Side-chain changes in a minibinder against a winged helix-turn-helix regulator

The target is a winged helix-turn-helix transcriptional regulator from Amycolatopsis.

Target sequence: MYEQVAAHLEQRIRSGELPPNRPLPSEKGLSHEYGVSLGTSRHAVRLLSFRGLVKVIRSKGVYVMPLPGSGDGEQVTPETGCTCERQLP

Starting minibinder: PPPPGSSGYYYYLYDNLDEDDFRMFLDVGKKLADRILNKPGERRSALYELRLFLRWLRRNIKPSFLRRVVDTLIREKPKAESIIRSILAAQ

All structures and effects described here come from calculations on modelled interfaces, and none was measured in the lab.

Step 1. The change L66F lowered the predicted affinity. Leu66, in the binder's third helix, had no steady contact with the target, and the variant could not be placed reliably. A bulkier aromatic ring might have disturbed the binder's own packing, but the interface contacts offered no explanation. The starting design was kept.

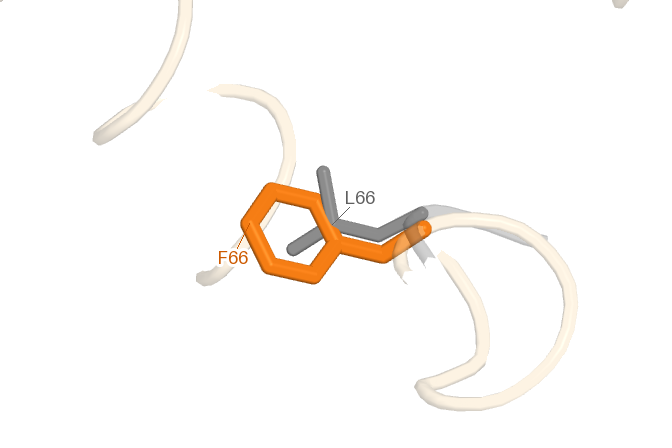
L66F overlaid on the earlier pose, with no target residue near enough to draw; in the close-ups, old side chains are gray, new ones orange and target residues blue. Only one of the repeated predictions is pictured each time, with dashes for its possible hydrogen bonds; only those that persist from model to model count as bonds in the text.

Step 2. D21Y and F25H, made together in the binder's first helix, were strongly disfavored by the calculation. Asp21 had formed salt bridges with the target's Arg42 and Arg46 and a hydrogen bond with its His43, while Phe25 had rested against Arg46. Tyrosine cannot supply the negative charge that suits two arginines, and histidine is a smaller, more polar ring than phenylalanine. Either could have done the damage. No dependable pose emerged, and both changes were dropped.

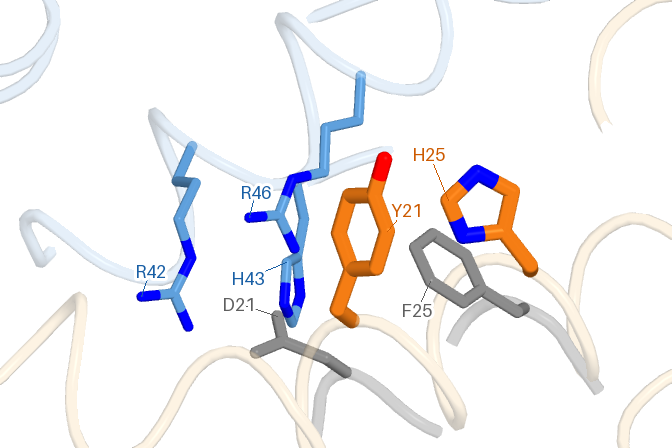
D21Y and F25H overlaid on the earlier pose, beside the target's Arg42, His43 and Arg46.

Step 3. With E49K, predicted affinity fell sharply. Glu49, in the binder's second helix, had only grazed the target's Arg51, yet the lysine variant had no well-defined placement. Reversing the charge would put a positive group near a positive arginine, so repulsion was a likely cause. Even a marginal contact can be sensitive to charge, since electrostatic forces reach beyond touching distance. Glu49 stayed.

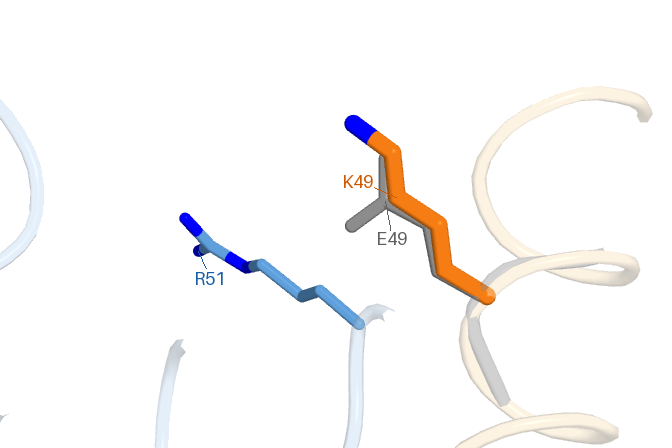
E49K overlaid on the earlier pose, near the target's Arg51.

Step 4. Y10T left the predicted affinity essentially unchanged. Tyr10, in a binder loop, had lain against the target's Arg58, whereas the smaller threonine made no lasting contact. The binder shifted, bringing its Leu13 against Arg58 and its Tyr14 against the target's Arg46, while its Leu52 left the target's Arg51. These exchanges may have roughly cancelled, suggesting that the tyrosine's contact was replaceable. The starting design remained the best design so far.

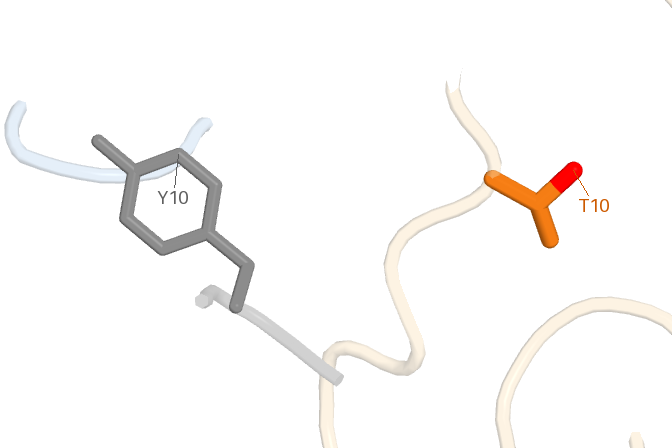
Y10T with the old binder overlaid on the new pose, and no target residue near enough to draw.

Step 5. The calculation heavily disfavored the pair V28L and W56N. Val28, in the binder's first helix, had touched the target's Phe50. Trp56, in the second, had covered the target's Arg46, Ser49 and Phe50 and made a hydrogen bond to Ser49. Asparagine has little of tryptophan's broad, flat surface, and the longer leucine might have crowded its neighbours. The variant's position was too uncertain to show new contacts, the two effects could not be separated, and neither change was kept.

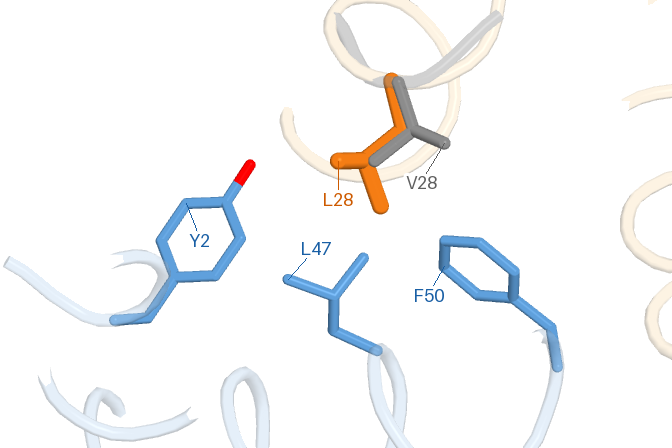
V28L overlaid on the earlier pose, with the target's Tyr2, Leu47 and Phe50.

Step 6. Predicted affinity dropped when S6F and Y10F were combined. Both positions lay in loop near the binder's N-terminus, where Ser6 had no regular partner on the target and Tyr10 leaned on the target's Arg58. The changes added one hydrophobic ring and removed the hydroxyl from another, making this stretch greasier. The model did not settle on a trustworthy arrangement, and the old contacts said little about why. The pair was discarded.

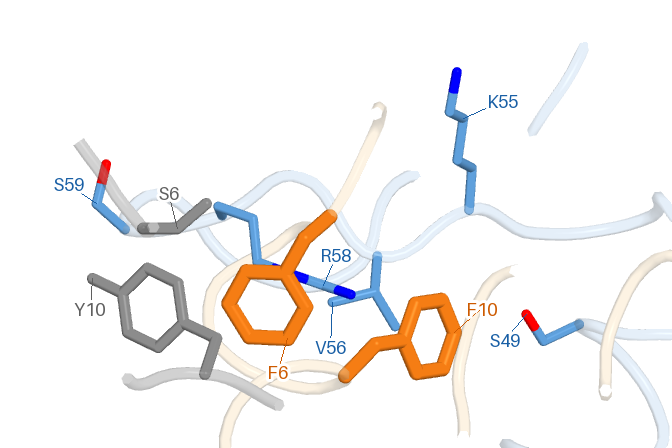
S6F and Y10F overlaid on the earlier pose, with target residues including Val56, Arg58 and Ser59.

Step 7. D27E brought a large fall in predicted affinity, and the complex could no longer be modelled reliably. Asp27, in the binder's first helix, had made a hydrogen bond to the target's Tyr2 while sitting close to the like-charged Glu3 of the target. Glutamate keeps the charge but reaches one methylene farther, which may have spoiled the hydrogen bond or increased the repulsion. Aspartate was retained.

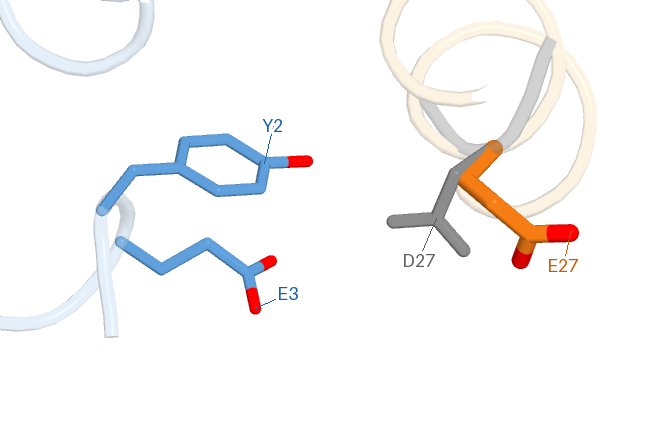
D27E overlaid on the earlier pose, next to the target's Tyr2 and Glu3.

Step 8. Y10F, this time paired with L52I, was disfavored by the calculation. The binder's Tyr10 had contacted the target's Arg58, and Leu52, in the second helix, had contacted the target's Arg51. Isoleucine branches closer to the backbone than leucine and suits helices less well, which might have mattered here. Y10F was shared with step 6 but was never tried alone, so it could not be singled out. No clear binding arrangement was found, and the starting design stood.

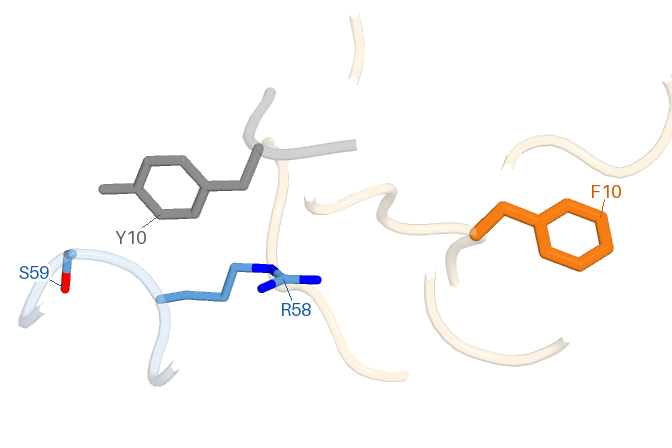
Y10F overlaid on the earlier pose, near the target's Arg58 and Ser59.

Step 9. M24F together with F53M produced a large rise in predicted affinity. Met24, in the binder's first helix, had nestled among the target's Tyr2, His43, Leu47 and Phe50. Phe24 kept all four contacts and added Arg46, and a rigid ring plausibly filled this largely aromatic patch better. In the second helix, Met53 touched the target's Phe50 as Phe53 had, with a more flexible side chain. As the binder moved, its Val28 traded the target's Phe50 for Leu47, its Glu49 replaced its Leu52 against the target's Arg51, and its Trp56 lost the hydrogen bond to the target's Ser49. The two changes shared the credit and were carried forward as the best design so far.

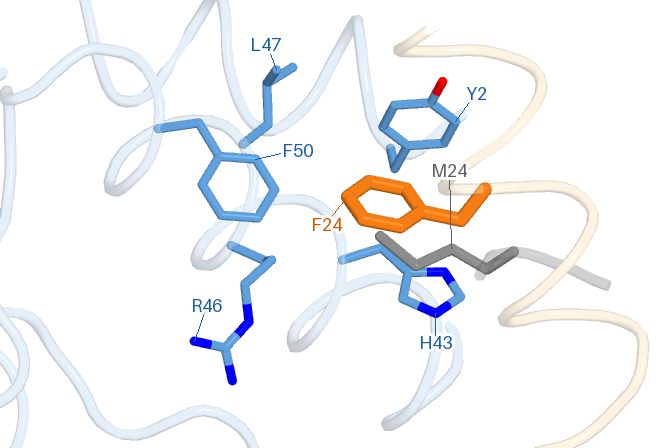
M24F among the target's Tyr2, His43, Arg46, Leu47 and Phe50.

Step 10. Making Y48R and M53F in the binder's second helix reduced the predicted affinity. Neither tyrosine nor arginine at position 48 held a steady target contact, and the restored Phe53 still met the target's Phe50. In the altered pose, the binder's Pro4 reached the target's Val56 and Val62, and its Gly5 formed a backbone hydrogen bond with the target's Ser59. However, the binder's Phe24 lost the target's Leu47, and its Glu49 lost Arg51. The new loop contacts apparently did not make up for these losses, and the step 9 design was kept.

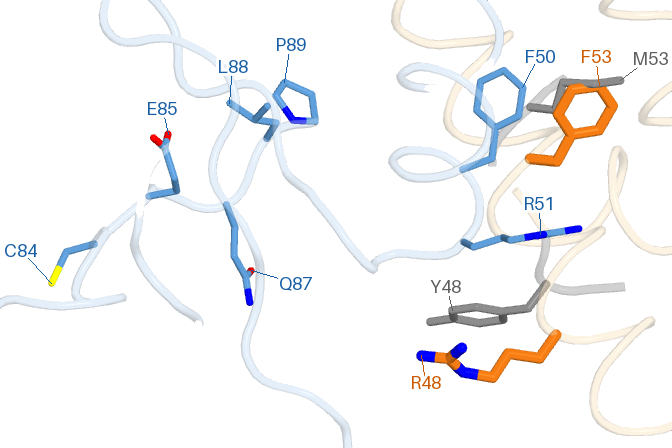
Y48R and M53F, with the target's Phe50, Arg51 and C-terminal residues including Leu88.

Step 11. Predicted affinity fell steeply with F24D, which left the binder without a credible placement. Its Phe24 had been surrounded by the target's Tyr2, His43, Arg46, Leu47 and Phe50. Aspartate is too short to span that patch, and burying a charge against leucine and aromatic rings is costly, even with an arginine nearby. This single change pointed to position 24 as an anchor, and phenylalanine stayed.

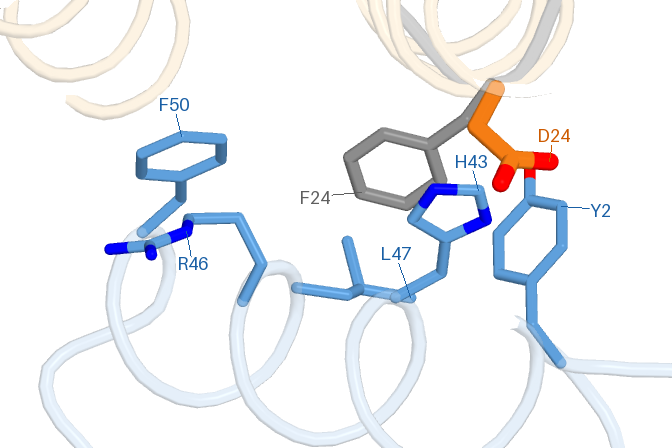
F24D overlaid on the earlier pose, among the target's Tyr2, His43, Arg46, Leu47 and Phe50.

Step 12. The calculation favored L52H. In the best design so far, Leu52 of the second helix lay against the target's Phe50, and histidine kept that contact as the pose adjusted. An imidazole ring can pack against phenylalanine while tolerating water better than leucine does, which may have helped. No new partner appeared to account for the gain, so that reading was tentative. His52 was carried forward.

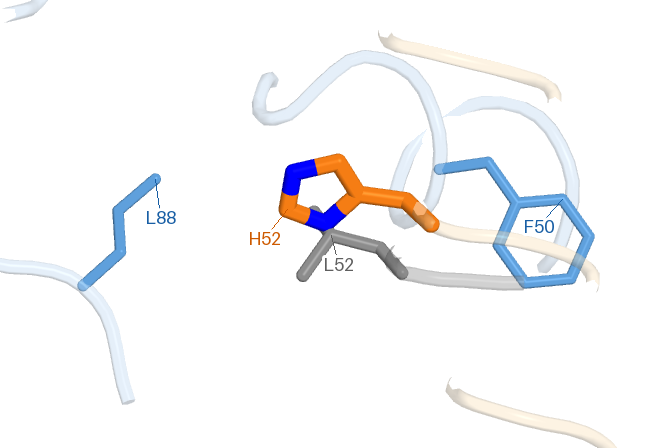
L52H beside the target's Phe50 and Leu88.

Step 13. Predicted affinity rose with D15E and I61V. Both were conservative changes in binder loops, and neither position had a steady target contact before or after. The binder did shift, and its Arg35 was no longer close to the target's Arg51. Relief of that repulsion between positive charges could have contributed, although how either change caused the shift was unclear. The pair joined the best design so far.

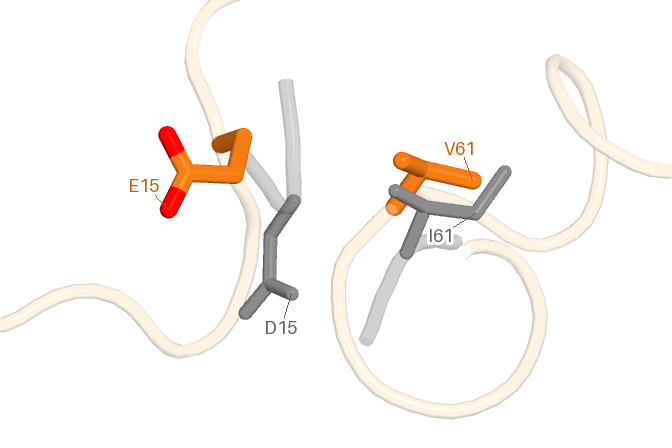
D15E and I61V, with no target residue near enough to draw.

Step 14. D21S with F24T was strongly disfavored, and the calculation gave no dependable pose. By this point the binder's Asp21 held only its hydrogen bond to the target's His43, while Phe24 contacted the target's Tyr2, His43, Arg46 and Phe50. Serine gave up the carboxylate, and threonine gave up most of the anchor's bulk. The result agreed with step 11 on small polar residues at position 24, though the serine may also have hurt. Neither was adopted.

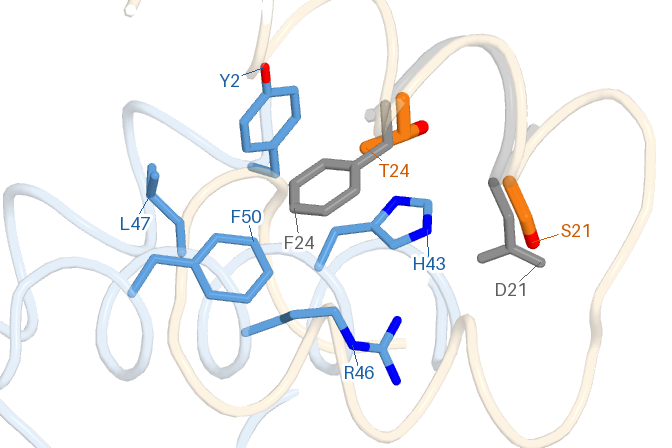
D21S and F24T overlaid on the earlier pose, with the target's Tyr2, His43, Arg46, Leu47 and Phe50.

Step 15. On its own, D21L caused a large drop in predicted affinity and left the binder's position unresolved. Leucine cannot reproduce the hydrogen bond from Asp21 to the target's His43, and it brings a nonpolar group to a polar, arginine-rich spot. Together with the tyrosine and serine variants, this suggested that the carboxylate mattered even without its original salt bridges. Asp21 was retained.

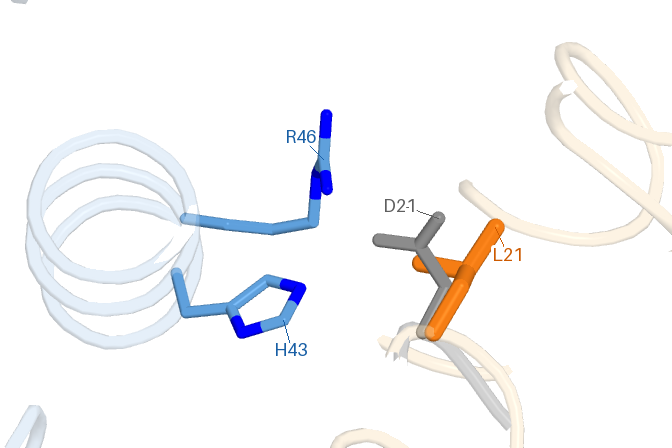
D21L overlaid on the earlier pose, next to the target's His43 and Arg46.

Step 16. E49R sent the predicted affinity far down. The binder's Glu49 now both lay against the target's Arg51 and formed a salt bridge with it. Arginine would turn that attraction into repulsion, and the variant could not be positioned with any certainty. As with lysine in step 3, a positive charge appeared to be poorly tolerated here, and glutamate stayed.

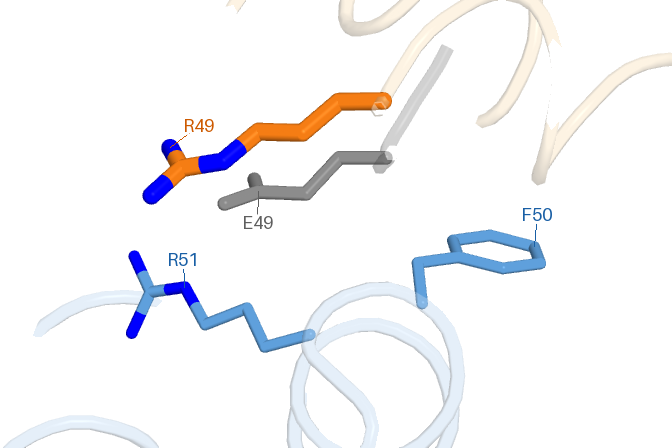
E49R near the target's Phe50 and Arg51.

Step 17. The combination of Y48R and E49Y was heavily disfavored by the calculation. The binder's Tyr48 had by now come to rest on the target's Arg51, and Arg48 lost that contact. Tyr49 still touched Arg51 but could not form the salt bridge that glutamate had made. The binder's His52 gained a hydrogen bond to the backbone of the target's Phe50, which seemingly did not compensate. Touching Arg51 thus looked insufficient without a matching charge, though the loss of Tyr48 may have counted too. Both changes were rejected.

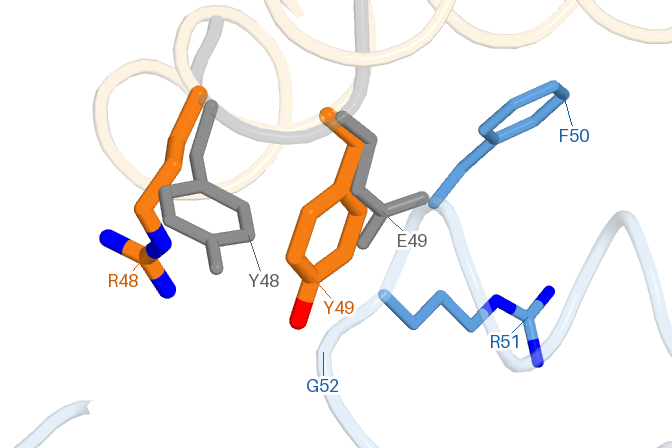
Y48R and E49Y beside the target's Phe50, Arg51 and Gly52.

Step 18. V28E and K31Q, both in the binder's first helix, greatly lowered the predicted affinity. Val28 had sat against the target's Tyr2 and Leu47. Glu28 kept Tyr2 and formed a hydrogen bond with it, but lost Leu47 and came close to the target's negatively charged Glu3. Lys31 had packed against Glu3 and formed a salt bridge with it, whereas Gln31 made no lasting contact. The binder also shifted, taking its Asp27 away from both Tyr2 and Glu3. Losing the lysine's attraction while adding an acid nearby probably hurt, and neither change was kept.

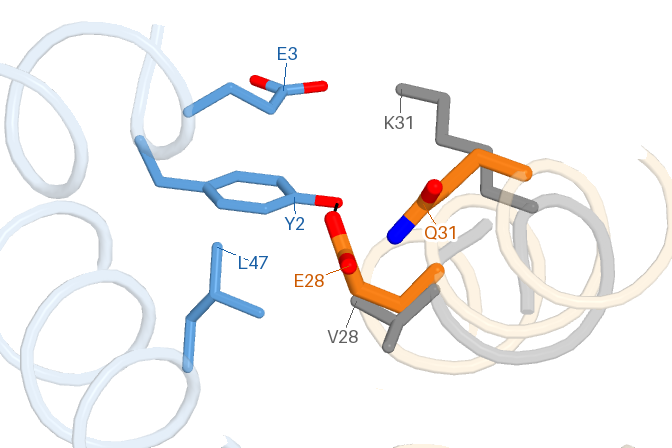
V28E and K31Q with the target's Tyr2, Glu3 and Leu47.

The best design overall came from step 13 and carried D15E, M24F, L52H, F53M and I61V. Its interface was modelled with confidence, and its predicted affinity was far above that of the starting design.

Final sequence: PPPPGSSGYYYYLYENLDEDDFRFFLDVGKKLADRILNKPGERRSALYELRHMLRWLRRNVKPSFLRRVVDTLIREKPKAESIIRSILAAQ

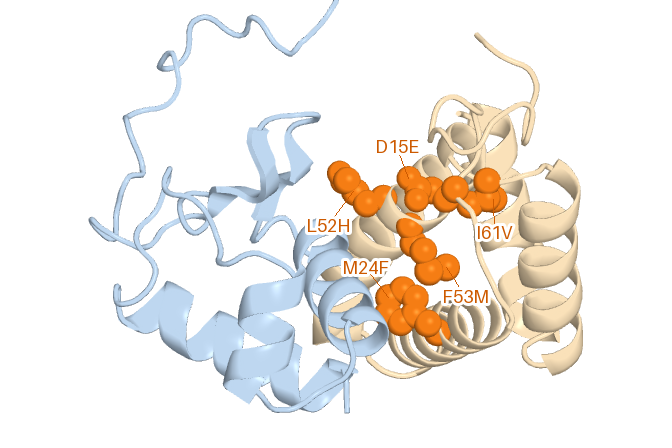
The whole final complex, with the target in pale blue, the binder in pale orange and the side chains that differ from the start as orange spheres.

For this target, the predictions favored a hydrophobic, aromatic-rich centre built around the target's Phe50. Binder position 24 did best with a large nonpolar side chain, with phenylalanine reaching the target's Tyr2, His43, Arg46 and Phe50. The binder's Phe25 and Trp56 covered Arg46 and Phe50, His52 and Met53 also met Phe50, and the compact Val28 lay against Tyr2 and Leu47. Of these five supporting residues, only His52 was tested by a single change.

Around that centre, the calculations favored matched polar partners: aspartate at binder position 21 for the target's His43, aspartate rather than glutamate at 27 for its Tyr2, and glutamate at 49, flanked by Tyr48, for its Arg51. Lysine at 31 complemented the target's Glu3, although it was only replaced as part of a pair. The predictions argued against small polar or charged residues at 24, removing the acid at 21, placing a positive charge at 49 and, less conclusively, adding an acid at 28 near Glu3.